Designing a minibinder for an archaeal DUF1284 protein

The chemical problem at this site is how to cover exposed hydrophobic side chains while satisfying the charges and backbone polar groups scattered among them. Burying a greasy patch generally helps, but a polar group that loses its water needs a new partner. The target is a DUF1284 domain-containing protein from Archaea, and the binder is a 69-residue minibinder with two helices.

Target sequence: MKAKLRGHHLICLNFFRGEGYSEEFIKNIYSVVAKEEVEIVEGPDEVCARCPYLKDNKCSSGEYTDEKILFQDKEALRLLCFKPGRVVDWELISARLPQLLEKWKVQFCMDCGYRKVCFGQM

Starting binder: QSSSSSASLSADLAQLRRQHETYQDALIELLSSPDMSEEAARERLRAIRQYRRMMRRIIRRFLRRHESQ

This is the structural model for those sequences.
Amino acid sequence: MKAKLRGHHLICLNFFRGEGYSEEFIKNIYSVVAKEEVEIVEGPDEVCARCPYLKDNKCSSGEYTDEKILFQDKEALRLLCFKPGRVVDWELISARLPQLLEKWKVQFCMDCGYRKVCFGQM
Amino acid sequence: QSSSSSASLSADLAQLRRQHETYQDALIELLSSPDMSEEAARERLRAIRQYRRMMRRIIRRFLRRHESQ
Repeated sequence: MKAKLRGHHLICLNFFRGEGYSEEFIKNIYSVVAKEEVEIVEGPDEVCARCPYLKDNKCSSGEYTDEKILFQDKEALRLLCFKPGRVVDWELISARLPQLLEKWKVQFCMDCGYRKVCFGQM
Repeated sequence: QSSSSSASLSADLAQLRRQHETYQDALIELLSSPDMSEEAARERLRAIRQYRRMMRRIIRRFLRRHESQ
């Protein structure tokens, strides 16, 4: 079974600690990360489908616009060297994260509402 | 009460989160490691694979309990 995930979820879900918008959202994230493989997609994905901020097929939270999230997706794929449509497994993602994680944290995590949740104390 | 009667979603999520947090700290340390040698990187990936396999088993058990609403 494969999860369909947008670019920034390929990075951020590695740091999911069981917190989120609702219990159903959290259950969905666990369902997603329990799958062995990921198909890389553009735009809203399986995580977005349970997000309270998905409206008119655009995902935005109070701090992020759809445009900013799409930019995060592009940068995640660039750093990971993946393209939409590719199927990868979490092991391949894990192999590439150590080389890109500091850049990702500096560019996107410093202002992220989940920063403390993902990484604990910084 | 020991049978697979539905525990509440909230109680099972709290337990899953506690189990998850134990593994997650180890995973984050592995992913943040600056290992440069090929052998160290290979051992890191082996450890990550084991962690993910264990977490996947725990998560799938939880999901089965809550699959049928």

Every structure and outcome here comes from computation rather than experiment. Substitutions are always in the binder, and each mutant is made from, and compared with, the best design so far.

The first mutant combines E21N, P34S and D35N, and is favored by the calculation. Binder Glu21, in the first helix, forms a salt bridge with target Arg17, whereas Asn21 lies against that arginine and hydrogen bonds to its backbone. Loop positions 34 and 35 make no lasting contact before or after, and binder His20 loses its contacts with target Phe16 and Arg17. A short amide may suit this stretch of backbone, although the loop changes could also contribute. All three substitutions carry forward.

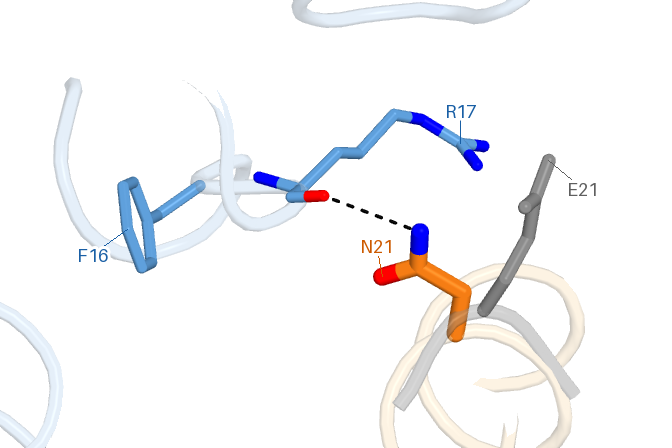
E21N is shown beside target Phe16 and Arg17, with the old side chain gray, the new one orange and target residues blue. Each close-up shows one of several predicted models, with close polar atoms joined by dashes; the text counts only contacts that most of the models share.

L9W, L45Y and R56H together are disfavored. Binder Trp9 reaches target Lys27, and Tyr45 rests on target Ala95 as the leucine does. In the second helix, His56 keeps the arginine's contact with target Ala34 but loses target Glu36, perhaps because histidine is shorter and mostly uncharged. Binder Leu31 also slips away from target Ser94.

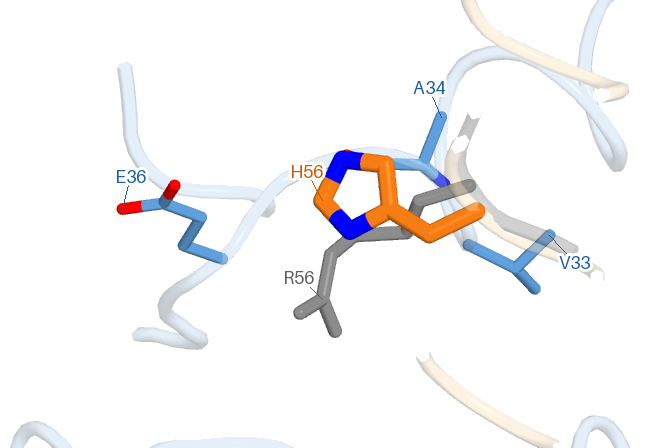
R56H is shown with target Val33, Ala34 and Glu36.

With R17Q, N21Q, Q24I and I28M, the design is strongly disfavored by the calculation. Binder Gln17 trades the salt bridge to target Glu19 for a hydrogen bond to the backbone of target Gly18. Gln21 loses the bond to the target Arg17 backbone, and Ile24 cannot replace the glutamine's bonds to the backbone of target Asn14 and Phe16. Met28 adds contact with target Phe119, but extra packing probably cannot repay the loss of so much polar pairing.

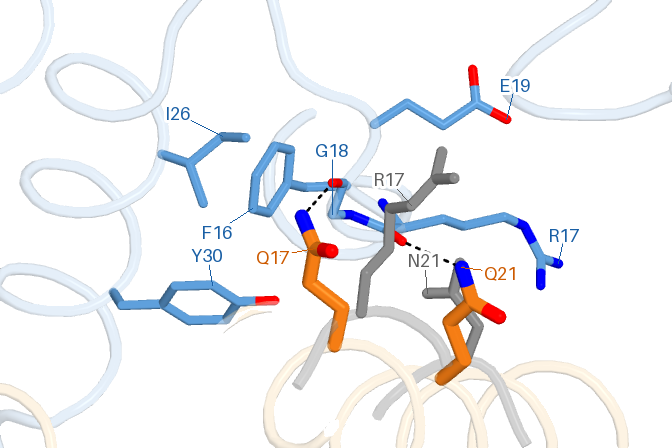
R17Q and N21Q appear near target Phe16, Arg17, Gly18 and Glu19.

Next come H20Y, E67P and S68N, which the calculation favors. Binder Tyr20 lies against target Tyr30, as the histidine does, and its larger ring may cover that aromatic surface better. In the tail, Pro67 and Asn68 now graze target Lys27, while binder Arg56 gains a salt bridge with target Glu91. The contributions cannot be separated, and this mutant becomes the best design so far.

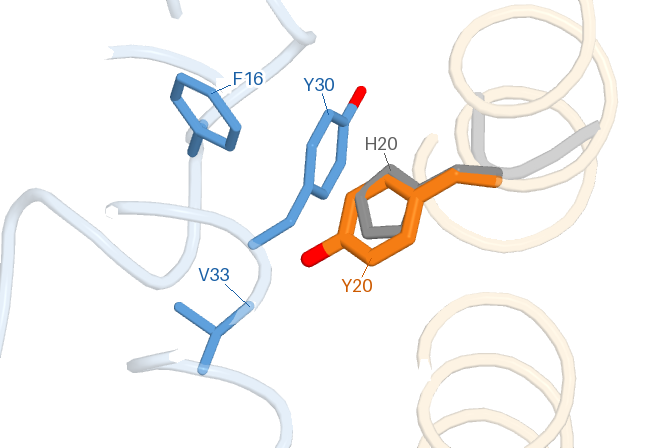
H20Y is drawn with target Phe16, Tyr30 and Val33.

The mutant carrying L31Y, L63W and P67M is disfavored. Binder Tyr31 keeps the leucine's contacts with target Phe15, Ser94 and Leu97, and even adds a hydrogen bond to that serine. At the other end of the interface, Trp63 loses target Ser31, Met67 makes no stable contact, and binder His66 loses its backbone hydrogen bond to target Lys27. Those losses may outweigh the gain, or the larger rings may simply fit less well.

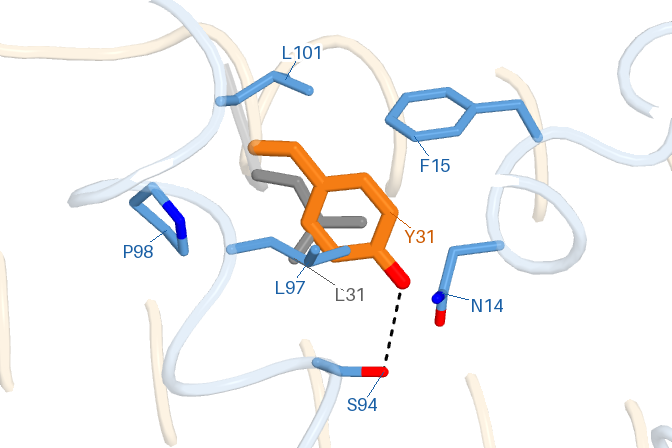
L31Y appears among target Asn14, Phe15, Ser94 and Leu97.

L9F, S32Q, L45A and Y51L are favored by the calculation as a set. Where binder Leu9 only brushes the surface, Phe9 settles against target Glu23 and Lys27, plausibly on the hydrocarbon portions of their side chains. Gln32, longer than the serine, reaches target Lys105 with a hydrogen bond. Ala45 gives up contact with target Ala95, and position 51 stays off the interface. Binder Leu13 and Ile48 also pick up target Ile26 and Ser94, respectively. All four substitutions are kept.

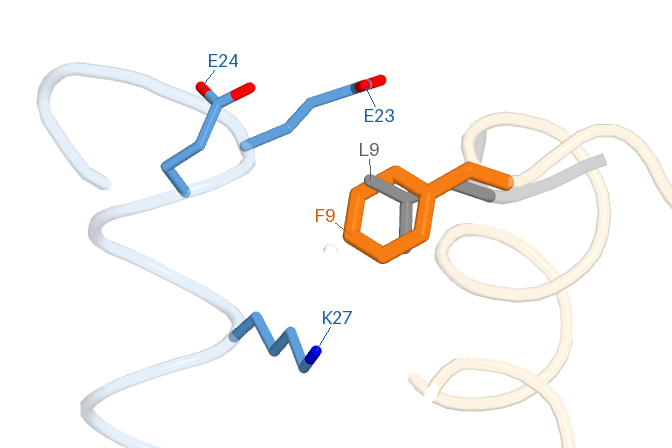
L9F is shown near target Glu23, Glu24 and Lys27.

Combining L13D, Y20K, L31V and R49A gives a strongly disfavored mutant. Binder Leu13 sits across target Glu23, Ile26 and Tyr30, and Asp13 holds none of them. A carboxylate is probably a poor match for a hydrophobic patch beside a glutamate. The nearby hydrogen bond from binder Ser10 to target Glu23 goes too. Lys20 still touches target Tyr30 and Ala49 still touches target Glu91, but Val31 exchanges target Phe15 and Ser94 for Pro98 and Leu101.

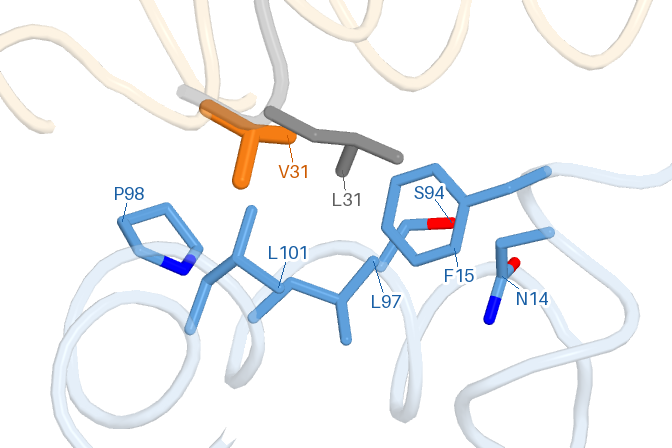
L31V is drawn with target Phe15, Ser94, Leu97, Pro98 and Leu101.

F9L, Y20H and N21E restore three starting residues, and the calculation disfavors the result. Binder Leu9 again only skims the target, His20 stays on target Tyr30, and Glu21 makes no lasting contact in place of the asparagine's bond to the target Arg17 backbone. This supports binder Phe9, Tyr20 and Asn21 as a group, without showing which matters most.

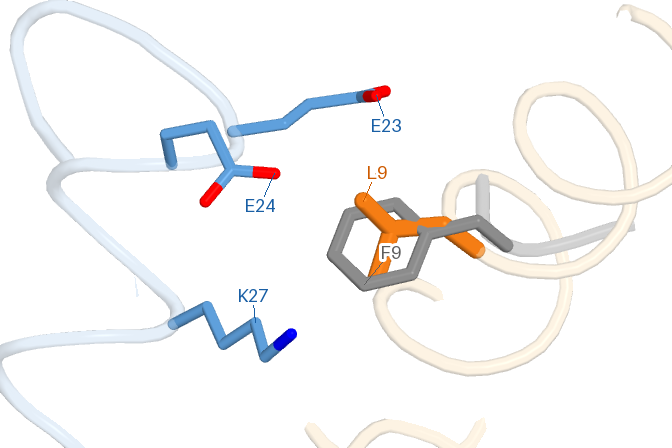
F9L appears beside target Glu23, Glu24 and Lys27.

N21Y, I59V, H66A and Q69D are heavily disfavored by the calculation. Binder Tyr21 retains the bond to the target Arg17 backbone, and Val59 still meets target Tyr30 and Ala34. However, tail positions 66 and 69 lose their backbone hydrogen bonds to target Lys27. Binder Ser10 and Leu13 also let go of target Glu23, and the leucine leaves target Tyr30, suggesting that this whole end of the interface loosens.

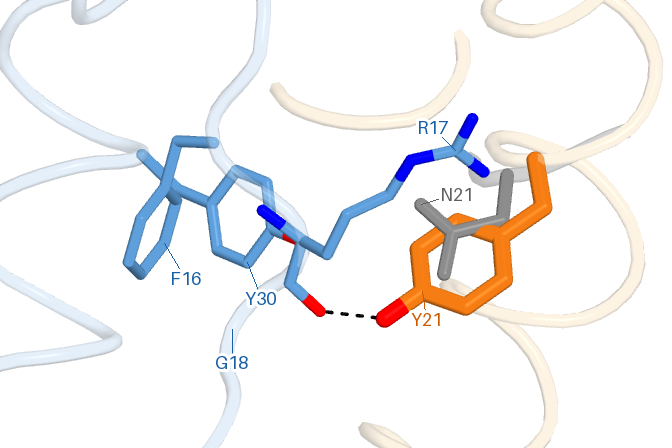
N21Y is shown with target Phe16, Arg17, Gly18 and Tyr30.

When R17W, Y20Q and R49A go in, the design is disfavored by a wide margin. Binder Trp17 keeps the bond to the target Arg17 backbone but cannot form the salt bridge with target Glu19. Gln20 stays on target Tyr30 and bonds to the target Phe16 backbone, while Ala49 remains against target Glu91. Elsewhere, binder Leu31 and Arg52 lose target Ser94, and binder Arg60 loses its salt bridge with target Glu36. The cost may therefore be spread over both helices.

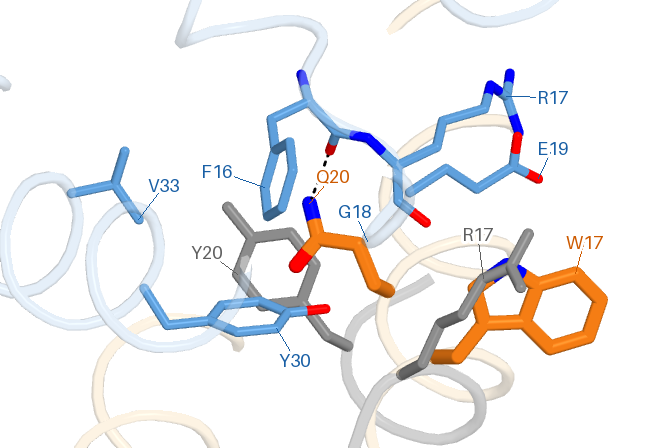
R17W and Y20Q are drawn near target Phe16, Arg17, Glu19 and Tyr30.

F9R, Y20E and I48V make a mutant that the calculation strongly disfavors. Binder Arg9 loses the phenylalanine's hold on target Glu23 and Lys27, and the smaller Val48 hardly reaches target Ser94. Glu20 remains against target Tyr30, where shielding a charge from water is likely to be costly. Binder Asn21, though unchanged, also loses its contacts with target Arg17.

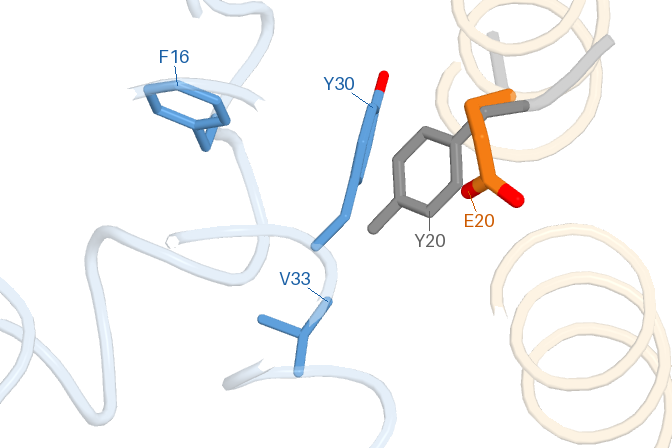
Y20E appears with target Phe16, Tyr30 and Val33.

The set R18E, Y20M and N21Q is disfavored. Binder position 18 has no stable contact either way, and Met20 keeps target Tyr30. Gln21 scarcely reaches target Arg17, losing the backbone hydrogen bond as it does in the earlier N21Q mutant, and binder Gln24 loses its bond to target Phe16. The extra methylene at position 21 may put the amide in the wrong place, although the missing ring at position 20 could matter too.

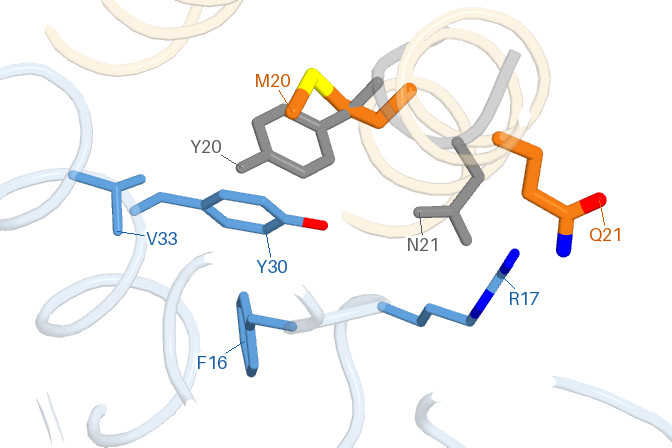
Y20M and N21Q are shown beside target Phe16, Arg17, Tyr30 and Val33.

With F9K, L16W, Q24L and S33V, the binder is sharply disfavored by the calculation. Lys9 finds no lasting partner, and Leu24 touches target Arg17 but forfeits the bonds to the backbone of target Asn14 and Phe16. As with isoleucine, a nonpolar side chain here presumably leaves that backbone unsatisfied. Trp16 stays on target Tyr30, and position 33 still only grazes target Pro98. Binder Ser10 and Leu13 again lose target Glu23.

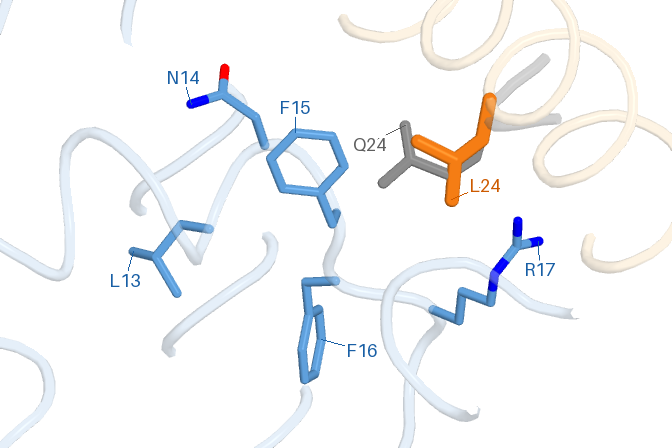
Q24L is drawn with target Asn14, Phe15, Phe16 and Arg17.

L16F, R17K, Y20K and R44G are also strongly disfavored. Binder Phe16 and Lys20 both contact target Tyr30, the lysine adding a hydrogen bond. Lys17 preserves the salt bridge to target Glu19 but drops the arginine's other contacts. Gly44 loses target Pro98 and may weaken the second helix, since glycine is a poor helix former. Binder Ser10 and Leu13 part from target Glu23, and the leucine also loses target Tyr30.

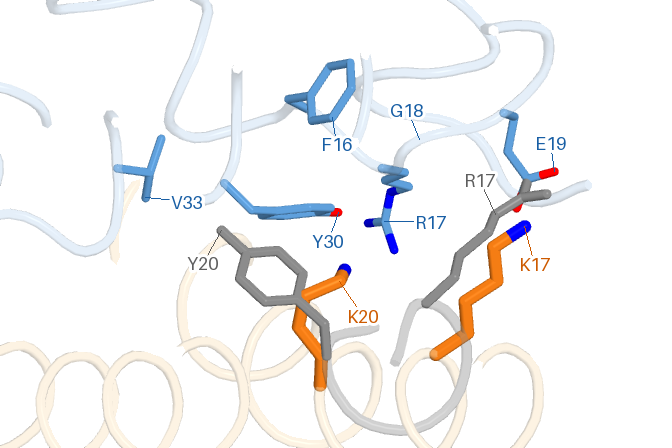
R17K and Y20K appear near target Arg17, Gly18, Glu19 and Tyr30.

For F9Y, L16M and I59L, the calculation disfavors the mutant. Binder Tyr9 keeps target Glu23 and Lys27, Met16 keeps target Tyr30, and Leu59 adds target Val33 to its contacts with target Tyr30 and Ala34. The contacts do not explain this result.

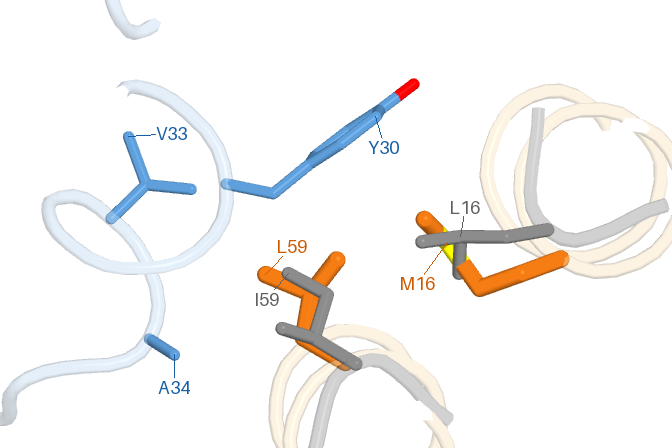
I59L and L16M are shown with target Tyr30, Val33 and Ala34.

R17A, Q32L, A45L and I58L leave the design about level in the calculation, so they are not adopted. Binder Ala17 loses the salt bridge to target Glu19 and the bond to the target Arg17 backbone, and Leu32 loses the bond to target Lys105. Leu45 gains target Ser94 and Ala95, while position 58 stays off the interface. Either the new packing compensates or those polar contacts are worth little, which cautions against blaming earlier losses on binder position 17 alone.

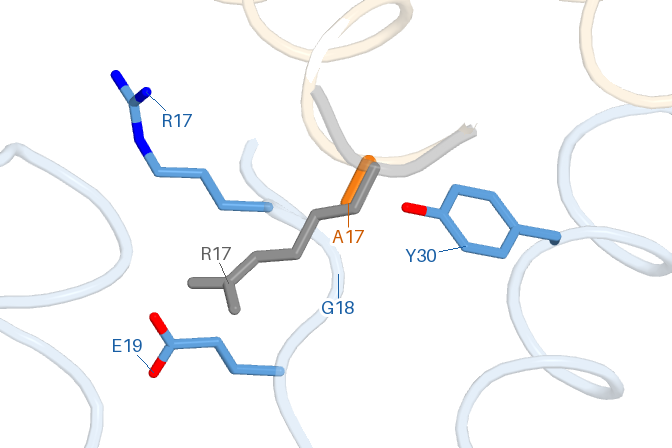
R17A is drawn beside target Arg17, Gly18, Glu19 and Tyr30.

The best design overall is the sixth mutant, which carries L9F, H20Y, E21N, S32Q, P34S, D35N, L45A, Y51L, E67P and S68N. The calculation strongly favors it over the start, and its interface is predicted with confidence.

Final binder: QSSSSSASFSADLAQLRRQYNTYQDALIELLQSSNMSEEAARERARAIRQLRRMMRRIIRRFLRRHPNQ

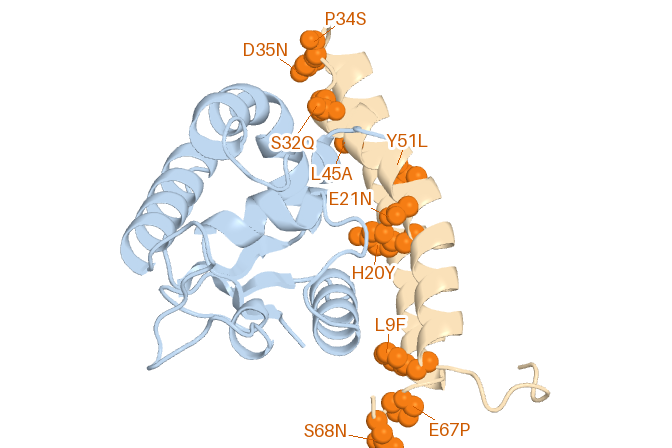
The whole final complex shows the target in pale blue and the binder in pale orange, with side chains that differ from the start as orange spheres.

Against this target, the predictions favor a hydrophobic cluster around target Tyr30, supplied by binder Leu13, Leu16, Tyr20 and Ile59, with Phe9 covering target Glu23 and Lys27. They also favor amides facing the target backbone, specifically asparagine at binder position 21 and glutamine at 24. Binder Ile28 and Leu31 cover target Phe15. Around these sit polar pairs, from binder Ser10 to target Glu23, Asp25 to target Arg17, Arg52 to target Asn14 and Ser94, Arg56 and Arg60 to target Glu36, and the tail backbone to target Lys27. Binder Arg17 and Gln32 appear more negotiable, at least with leucine at position 45.

Because every mutant combines substitutions, preferences at single positions remain inferences. With that limit, the predictions argue against charges at binder positions 9, 13 and 20, glutamine or glutamate at 21, and hydrophobic residues at 24. They also argue against changes that pull binder Ser10 and Leu13 away from target Glu23, since every mutant that loses those contacts is strongly disfavored.